# Redesigning a minibinder for an ABC transporter domain

The starting design is a 64-residue minibinder modelled against a bacterial ABC transporter domain-containing protein.

Target: MSPKPDILPSLRARKLSRRYGTRVAVDLLDLDLHPGEVLGLLGPNGAGKSTTMQILSGNLAPSSGSVEICGVDLSEQPEAAKANLGYLPEIPPLYRELTVREFLRLAARQHRVPKAELDAAVSRALQCCGLDEVAKRLIGGLSKGYRQRVGIAQAIVHNPSVIILDEPTAGLDPLQIREIRELIATLGRTHSVILSTHILAEAEALCDRVLILHQGRVVFSGDMAELRRQWQEDGACENGLEAMFVRLTRQEAPT

Starting design: MSDETYDHELDFDEIDFDEVYKTETDPVEKEMYENPEKYDDFNFDIFQHNVYEKYIKKLLKKRQ

The two are predicted to dock like this:
């Protein structure tokens, strides 16, 4: 039985492609993010994850295809679309000479949060990301874990519906990873989230559904039960994500 | 600027960002922003960071 029609995806990408000369970084990618869903974009480095995230966030133009955020076409109305979008790149573009609070006020202003609402927006982001105690500290003096929390805080300061997180735990130690995962899980209860990772355990911990990329193409799309089933077919070993990628790419080749 | 009170925070209204954009932005970068379809390497996030870095530097110099 069909679900009720007209549930608008929080983010929709259709036939996305990106070429650099003869090199194809993303190849006819389709993606739906549903309201309140946490979607994982999985794959090895070089599979097209970061290029895809840069296109979805409106920072890189696709060669062809389209993106809509909450029903707003990203290429036709980029500011309106980005008003509903928060983005954490793999390397957050922080300003080391600003305090955390100063940086978050800047980020809110960049997203055109009204002046009367700035203090409340910054306070909510500080509290959500556990940054109250460091609000007056210079970003340049923070640990990598705290800098990552600042990067997430800037992505949410304008209260977007959709959050894109590119490799949000990369380079962190195990305790910091756990804390960031808990923060992402909390955000996923009230937002629609896309995150990229090359770590299967992270997808299991955080994601409702996953897409697996290989050479710019989607080679798997399914919920966590289906992903777990594929994992068991690959022998359920500790080299699993890479082994699964190899198996799926052999199954993809048509005759 | 260490741990002092909020009345020592940067005042982003002290310098008009639009004026900094008009006078300090590299003409090549401005051309790329205004015509992104002509340039394969344009990335808005990087462009925005570079322009705001100049704005931040001016604010920091004006902080007493």
């Amino acid at each position: 039985m069909s679900p009720k029609p007209d549930i608008l995806p929080s983010l929709r990408a259709r036939k996305l492609s990106r070429r650099y000369g003869t090199r194809v970084a993303v190849d006819l990618l389709d993606l739906d993010l549903h309201p309140g869903e946490v979607l994982g974009l999985l794959g090895p480095n070089g599979a097209g994850k970061s290029t895809t995230m840069q296109i979805l966030s409106g920072n890189l133009a696709p060669s062809s295809g389209s993106v809509e955020i909450c029903g707003v076409d990203l290429s036709e109305q980029p500011e309106a679309a980005k008003a509903n979008l928060g983005y954490l790149p793999e390397i957050p573009p922080l300003y080391r000479e600003l305090t955390v609070r100063e940086f978050l006020r800047l980020a809110a202003r960049q997203h055109r949060v009204p002046k009367a609402e700035l203090d409340a927006a910054v306070s909510r982001a500080l509290q959500c990301c556990g940054l109250d105690e460091v609000a007056k500290r210079l970003i340049g003096g923070l640990s990598k874990g705290y800098r990552q929390r600042v990067g997430i805080a800037q992505a949410i300061v304008h209260n977007p519906s959709v959050i894109i997180l590119d490799e949000p735990t990369a380079g962190l130690d195990p305790l910091q990873i756990r804390e960031i995962r808990e923060l992402i899980a909390t955000l996923g209860r009230t937002h629609s989230v896309i995150l990229s990772t090359h770590i299967l355990a992270e997808a299991e911990a955080l994601c409702d559904r996953v897409l697996i990329l290989h050479q710019g193409r989607v080679v798997f799309s399914g919920d966590m039960a289906e992903l777990r089933r594929q994992w068991q077919e690959d022998g359920a070993c500790e080299n699993g994500l890479e082994a699964m990628f190899v198996r799926l790419t052999r199954q993809e080749a048509p005759t | 600027m260490s741990d002092e009170t909020y009345d020592h925070e940067l005042d982003f209204d002290e310098i008009d960002f639009d004026e900094v954009y008009k006078t300090e932005t590299d003409p090549v970068e401005k051309e790329m922003y205004e015509n992104p379809e002509k340039y394969d390497d344009f990335n808005f996030d990087i462009f925005q960071h570079n322009v705001y870095e100049k704005y931040i530097k001016k604010l920091l110099k004006k902080r007493q």

An early binder loop lies along a charged target helix: binder E9 pairs with target R101, and binder D13 with target R109 and K115. The binder's second helix runs from target N59, past Y95, to L106 and E102.

All structures and binding changes here are computed, not measured in the lab. Mutations always refer to the binder, and each design is compared with the best design so far.

## D13Q+Y55M+L60R

Q: Does D13Q+Y55M+L60R make a better predicted binder?

A: No, a far worse one, with no reliable pose. Glutamine removes the charge that pairs loop residue D13 with target R109 and K115, a plausible cost. In the second helix, Y55 only grazes target L106 and L60 rests on target E97, but neither mutation can be ruled out.

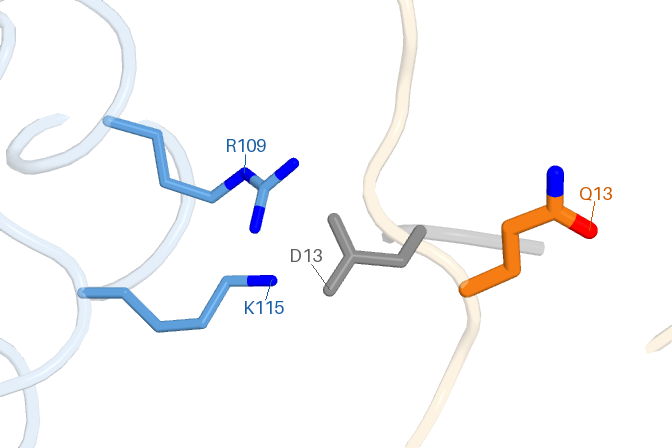
D13Q near target R109 and K115, overlaid on the earlier pose, with the old side chain gray, the new orange and target residues blue. Dashes in these pictures mark polar contacts in a single prediction; only those that persist from model to model count as bonds in the text.

## L10K+E53K

Q: What affinity change is expected for L10K+E53K?

A: A decrease. Loop residue L10 packs on target E102 and hydrogen-bonds to it through the backbone. Lysine loses both contacts and sits near target R105, where like charges probably repel. Position 53 barely reaches target Y95 either way.

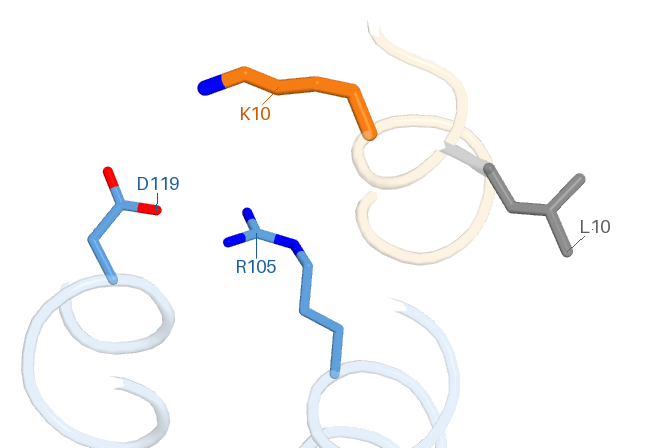
L10K near target R105 and D119, with the old binder overlaid on the new pose.

## E9Q+F44Y+Y55L

Q: Give me a call on E9Q+F44Y+Y55L: keep, cut, or indifferent?

A: Indifferent; predicted binding is flat, so the starting design stays. Q9 loses the salt bridge to target R101, and L55 loses a faint touch on target L106. Y44 preserves the packing and backbone hydrogen bond with target N59. New bonds from the binder loop's backbone to target R109 may offset the losses.

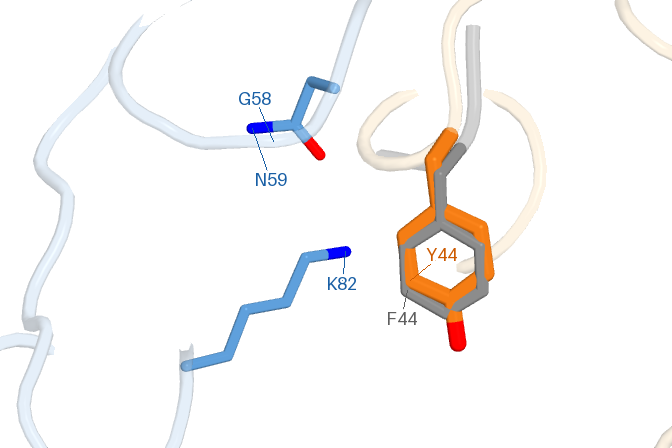
F44Y beside target G58, N59 and K82.

## N43T+H49Y

Q: Tell me plainly, does N43T+H49Y help or harm predicted binding?

A: It helps, and both mutations carry forward. In the second helix, T43 lets go of target N59, while Y49 packs on target Y95 without histidine's other contacts there and at target P93.

The pose also shifts. Binder F17 gains target L106, binder D18 pairs with target R112, and binder Y21 meets target E79, though some older contacts disappear. This reseating may explain the gain, which neither mutation can claim alone.

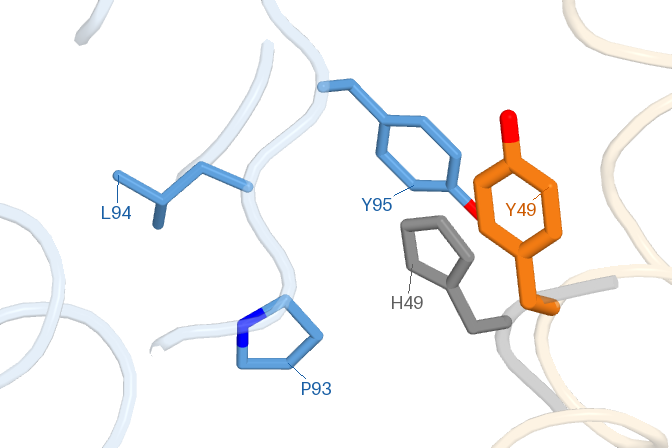
H49Y beside target P93, L94 and Y95.

## E29L+F42W

Q: Relative to the best design so far, is E29L+F42W predicted to bind tighter or looser?

A: Far looser, and the model cannot place it confidently. E29, in the first helix, packs on target P78 and forms a salt bridge with target K82, which leucine cannot do. Loop residue F42 has no steady contact, though a bulkier tryptophan could disturb the binder itself.

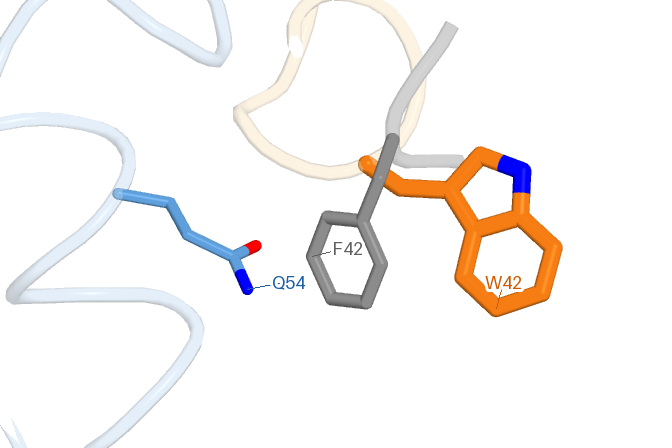
F42W near target Q54, overlaid on the earlier pose.

## S2N+L10I+Y21H

Q: Before I order S2N+L10I+Y21H, is it expected to hurt binding?

A: Yes, severely, and no dependable pose emerges. S2 has no lasting target contact. Isoleucine branches close to the backbone, which may disturb how position 10 holds target E102, and histidine offers target E79 a smaller ring than Y21 does. The culprit remains uncertain.

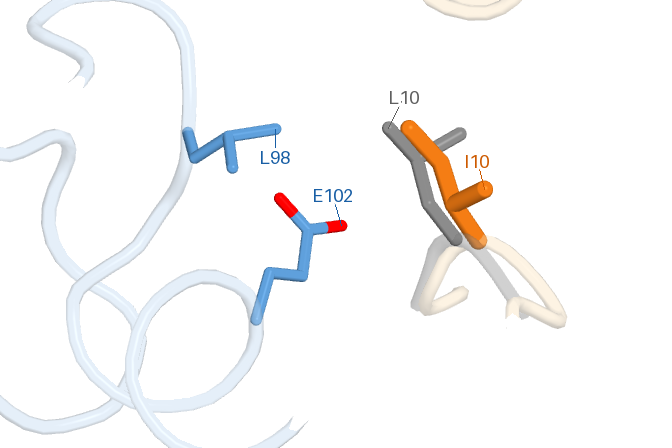
L10I beside target L98 and E102.

## E9R+P36E

Q: Does E9R+P36E make a better binder in the model?

A: No, a worse one. R9 trades the salt bridge with target R101 for one with target E102. Loop residue E36 gains a salt bridge to target R18 and a hydrogen bond to target S63, but loses proline's packing on target A61 and P62. The new polar contacts may not repay the lost packing and rigidity.

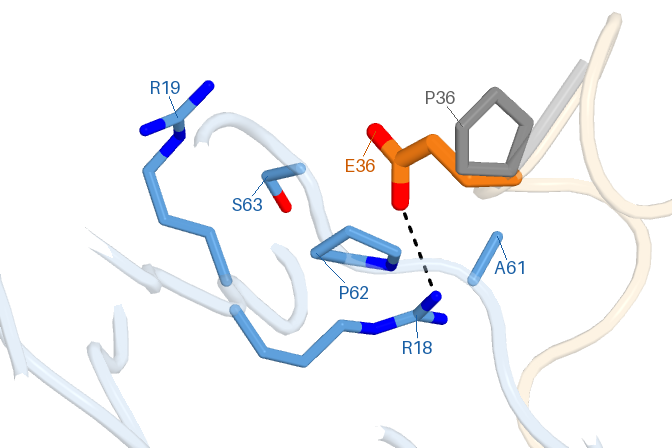
P36E among target R18, R19, A61, P62 and S63.

## E29R+F44I+R63E

Q: How is affinity expected to change with E29R+F44I+R63E?

A: It drops sharply, leaving no trustworthy pose. Binder E29 pairs with target K82 and binder R63 with target E102, so both reversals would set like charges together. F44I also removes the ring lying on target N59. Any of these could contribute.

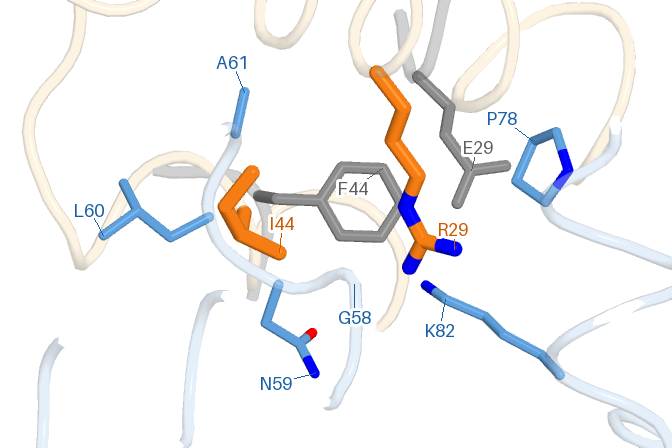
F44I and E29R with target G58, N59, L60, A61, P78 and K82.

## D13I+D41L

Q: What is your call on D13I+D41L: keep, cut, or indifferent?

A: Cut; predicted binding is far worse, and the placement is uncertain. Loop residue D41 has no steady partner, whereas D13 pairs with target R109 and K115. As with D13Q, removing that acid accompanies a large loss, suggesting that its charge matters.

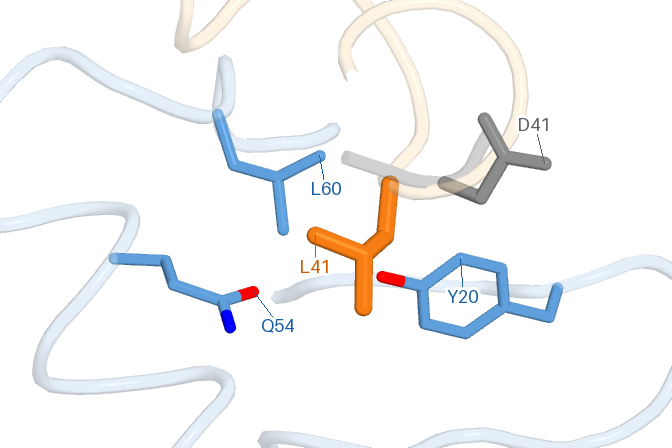
D41L near target Y20, Q54 and L60, overlaid on the earlier pose.

## E4K+E9D+D45E

Q: Plainly, is E4K+E9D+D45E predicted to help or harm binding?

A: To help, and all three mutations carry forward. Near the binder's N-terminus, K4 packs on target L138, which glutamate only brushes. The shorter D9 keeps the salt bridge to target R101 and adds packing on target R105, despite lying near the like-charged target E102. The longer E45 keeps target N59 and reaches target P89. Together these suggest a closer fit.

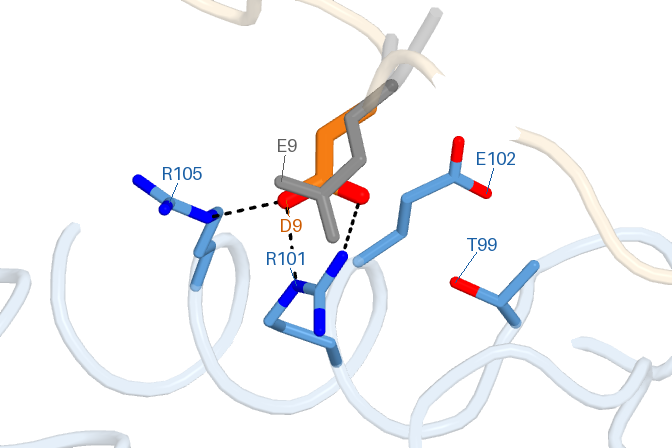
E9D among target T99, R101, E102 and R105.

## L10N+D41S

Q: Against the best design so far, is L10N+D41S a tighter or looser binder in the model?

A: Much looser, with no convincing pose. D41 again has no steady contact to lose. Asparagine puts a polar group where L10 packs on target E102. Since lysine and isoleucine also appear in weaker designs, leucine's shape may matter along with its hydrophobicity.

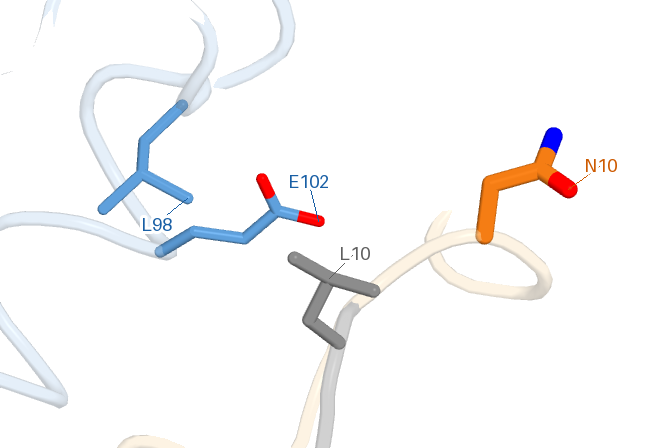
L10N near target L98 and E102, overlaid on the earlier pose.

## Y21H+M32Q+Y52T

Q: Before Y21H+M32Q+Y52T goes on the order sheet, does it hurt predicted binding?

A: Yes, greatly. In the first helix, H21 leaves target E79 for the backbone of target Q110, and Q32 loses methionine's packing on target L60. Binder E29 also loses target P78 and K82. In the second helix, T52 hydrogen-bonds to target Q110, where tyrosine only packs, and touches target Y95 and L106. Those gains apparently cannot offset the first helix's losses.

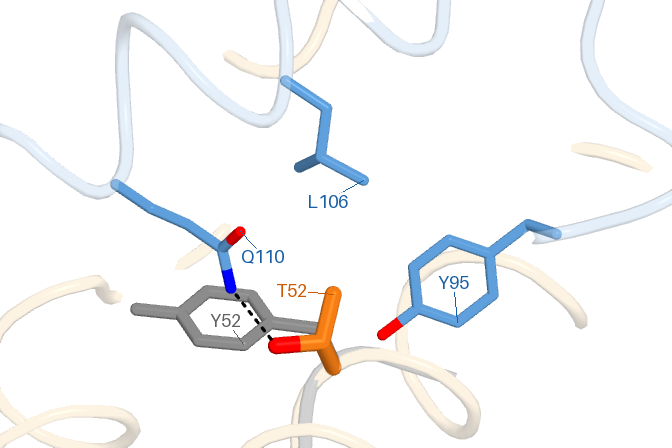
Y52T beside target Y95, L106 and Q110.

## E29H+M32Q+F42K

Q: Is E29H+M32Q+F42K predicted to make a better binder?

A: No, a much worse one. H29 keeps target P78 and bonds to the backbone of target S75, but lacks the salt bridge to target K82. Q32 swaps packing on target L60 for a bond to the backbone of target A61. Position 42 still has no steady partner. These hydrogen bonds seem poor substitutes for a charge pair and hydrophobic packing.

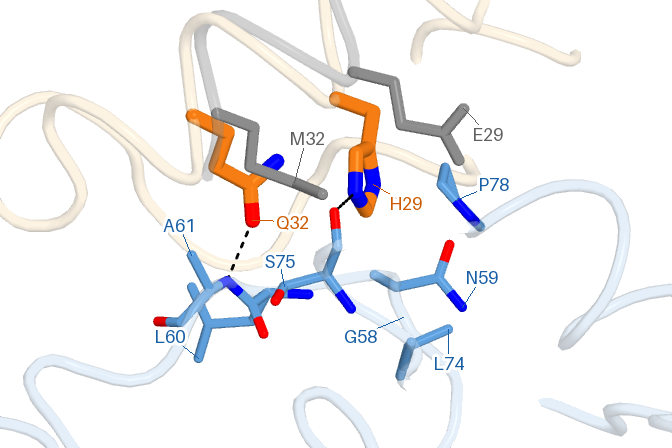
E29H and M32Q with target G58, N59, L60, A61, L74, S75 and P78.

## P36W+F44M+I56V

Q: What is the expected affinity change for P36W+F44M+I56V?

A: A decrease. W36 keeps its backbone bond to target R18 but moves from target A61 and P62 to R19 and S63. M44 only skims target N59, where phenylalanine packs. The smaller V56 holds target L98 and L106 but loses Y95. Poorer packing is the likely cause.

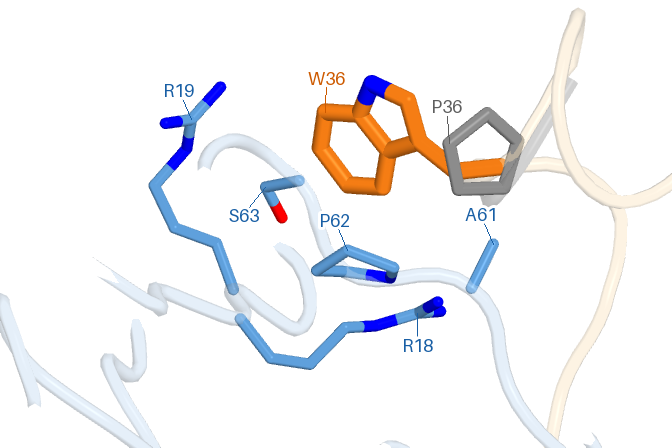
P36W among target R18, R19, A61, P62 and S63.

## F44L+Y49F

Q: Keep, cut, or indifferent on F44L+Y49F?

A: Cut; modelled binding is far worse, without a reliable pose. Leucine removes the ring on target N59. In the best design so far, Y49 packs on target P93 and Y95 and bonds to the latter through its own backbone. Phenylalanine could do all that, so the contacts do not explain any cost from losing the hydroxyl.

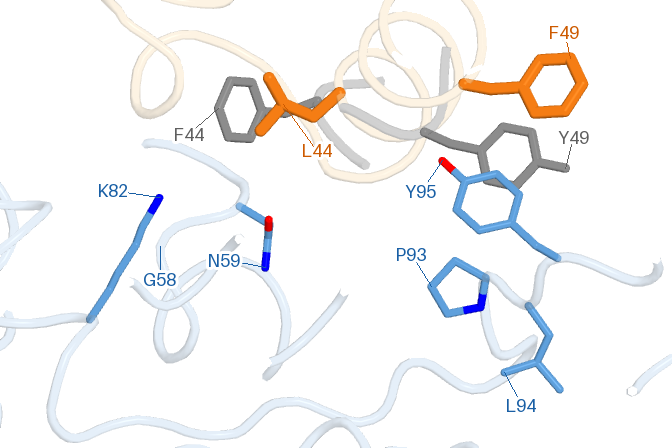
Y49F and F44L with target G58, N59, K82, P93, L94 and Y95.

## What this target wants

The best design overall is E4K+E9D+N43T+D45E+H49Y. It is predicted to bind far better than the starting design, with a confidently modelled interface.

Final design: MSDKTYDHDLDFDEIDFDEVYKTETDPVEKEMYENPEKYDDFTFEIFQYNVYEKYIKKLLKKRQ

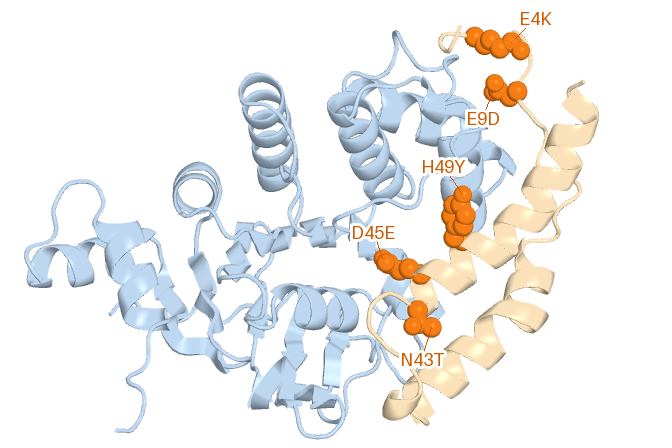
The final complex, target pale blue and binder pale orange, with side chains that differ from the start as orange spheres.

Every design changes several residues, so single-position preferences are inferences. The predictions favor complementary charges: binder D13 against target R109 and K115, binder E29 against target K82, and binder R63 against target E102. Binder D9 and D18 add pairs with target R101 and R112, though a neutral residue at 9 is tolerated in one design.

For packing, they favor binder L10 on target E102, binder Y21 on target E79, binder M32 on target L60, and binder P36 on target A61 and P62. The second helix does best with an aromatic ring at 44 on target N59, Y49 on target Y95, and I56 among target Y95, L98 and L106.

The predictions argue against removing or reversing the charges at binder 13, 29 and 63, replacing binder L10 or P36, and giving up close packing for an extra hydrogen bond.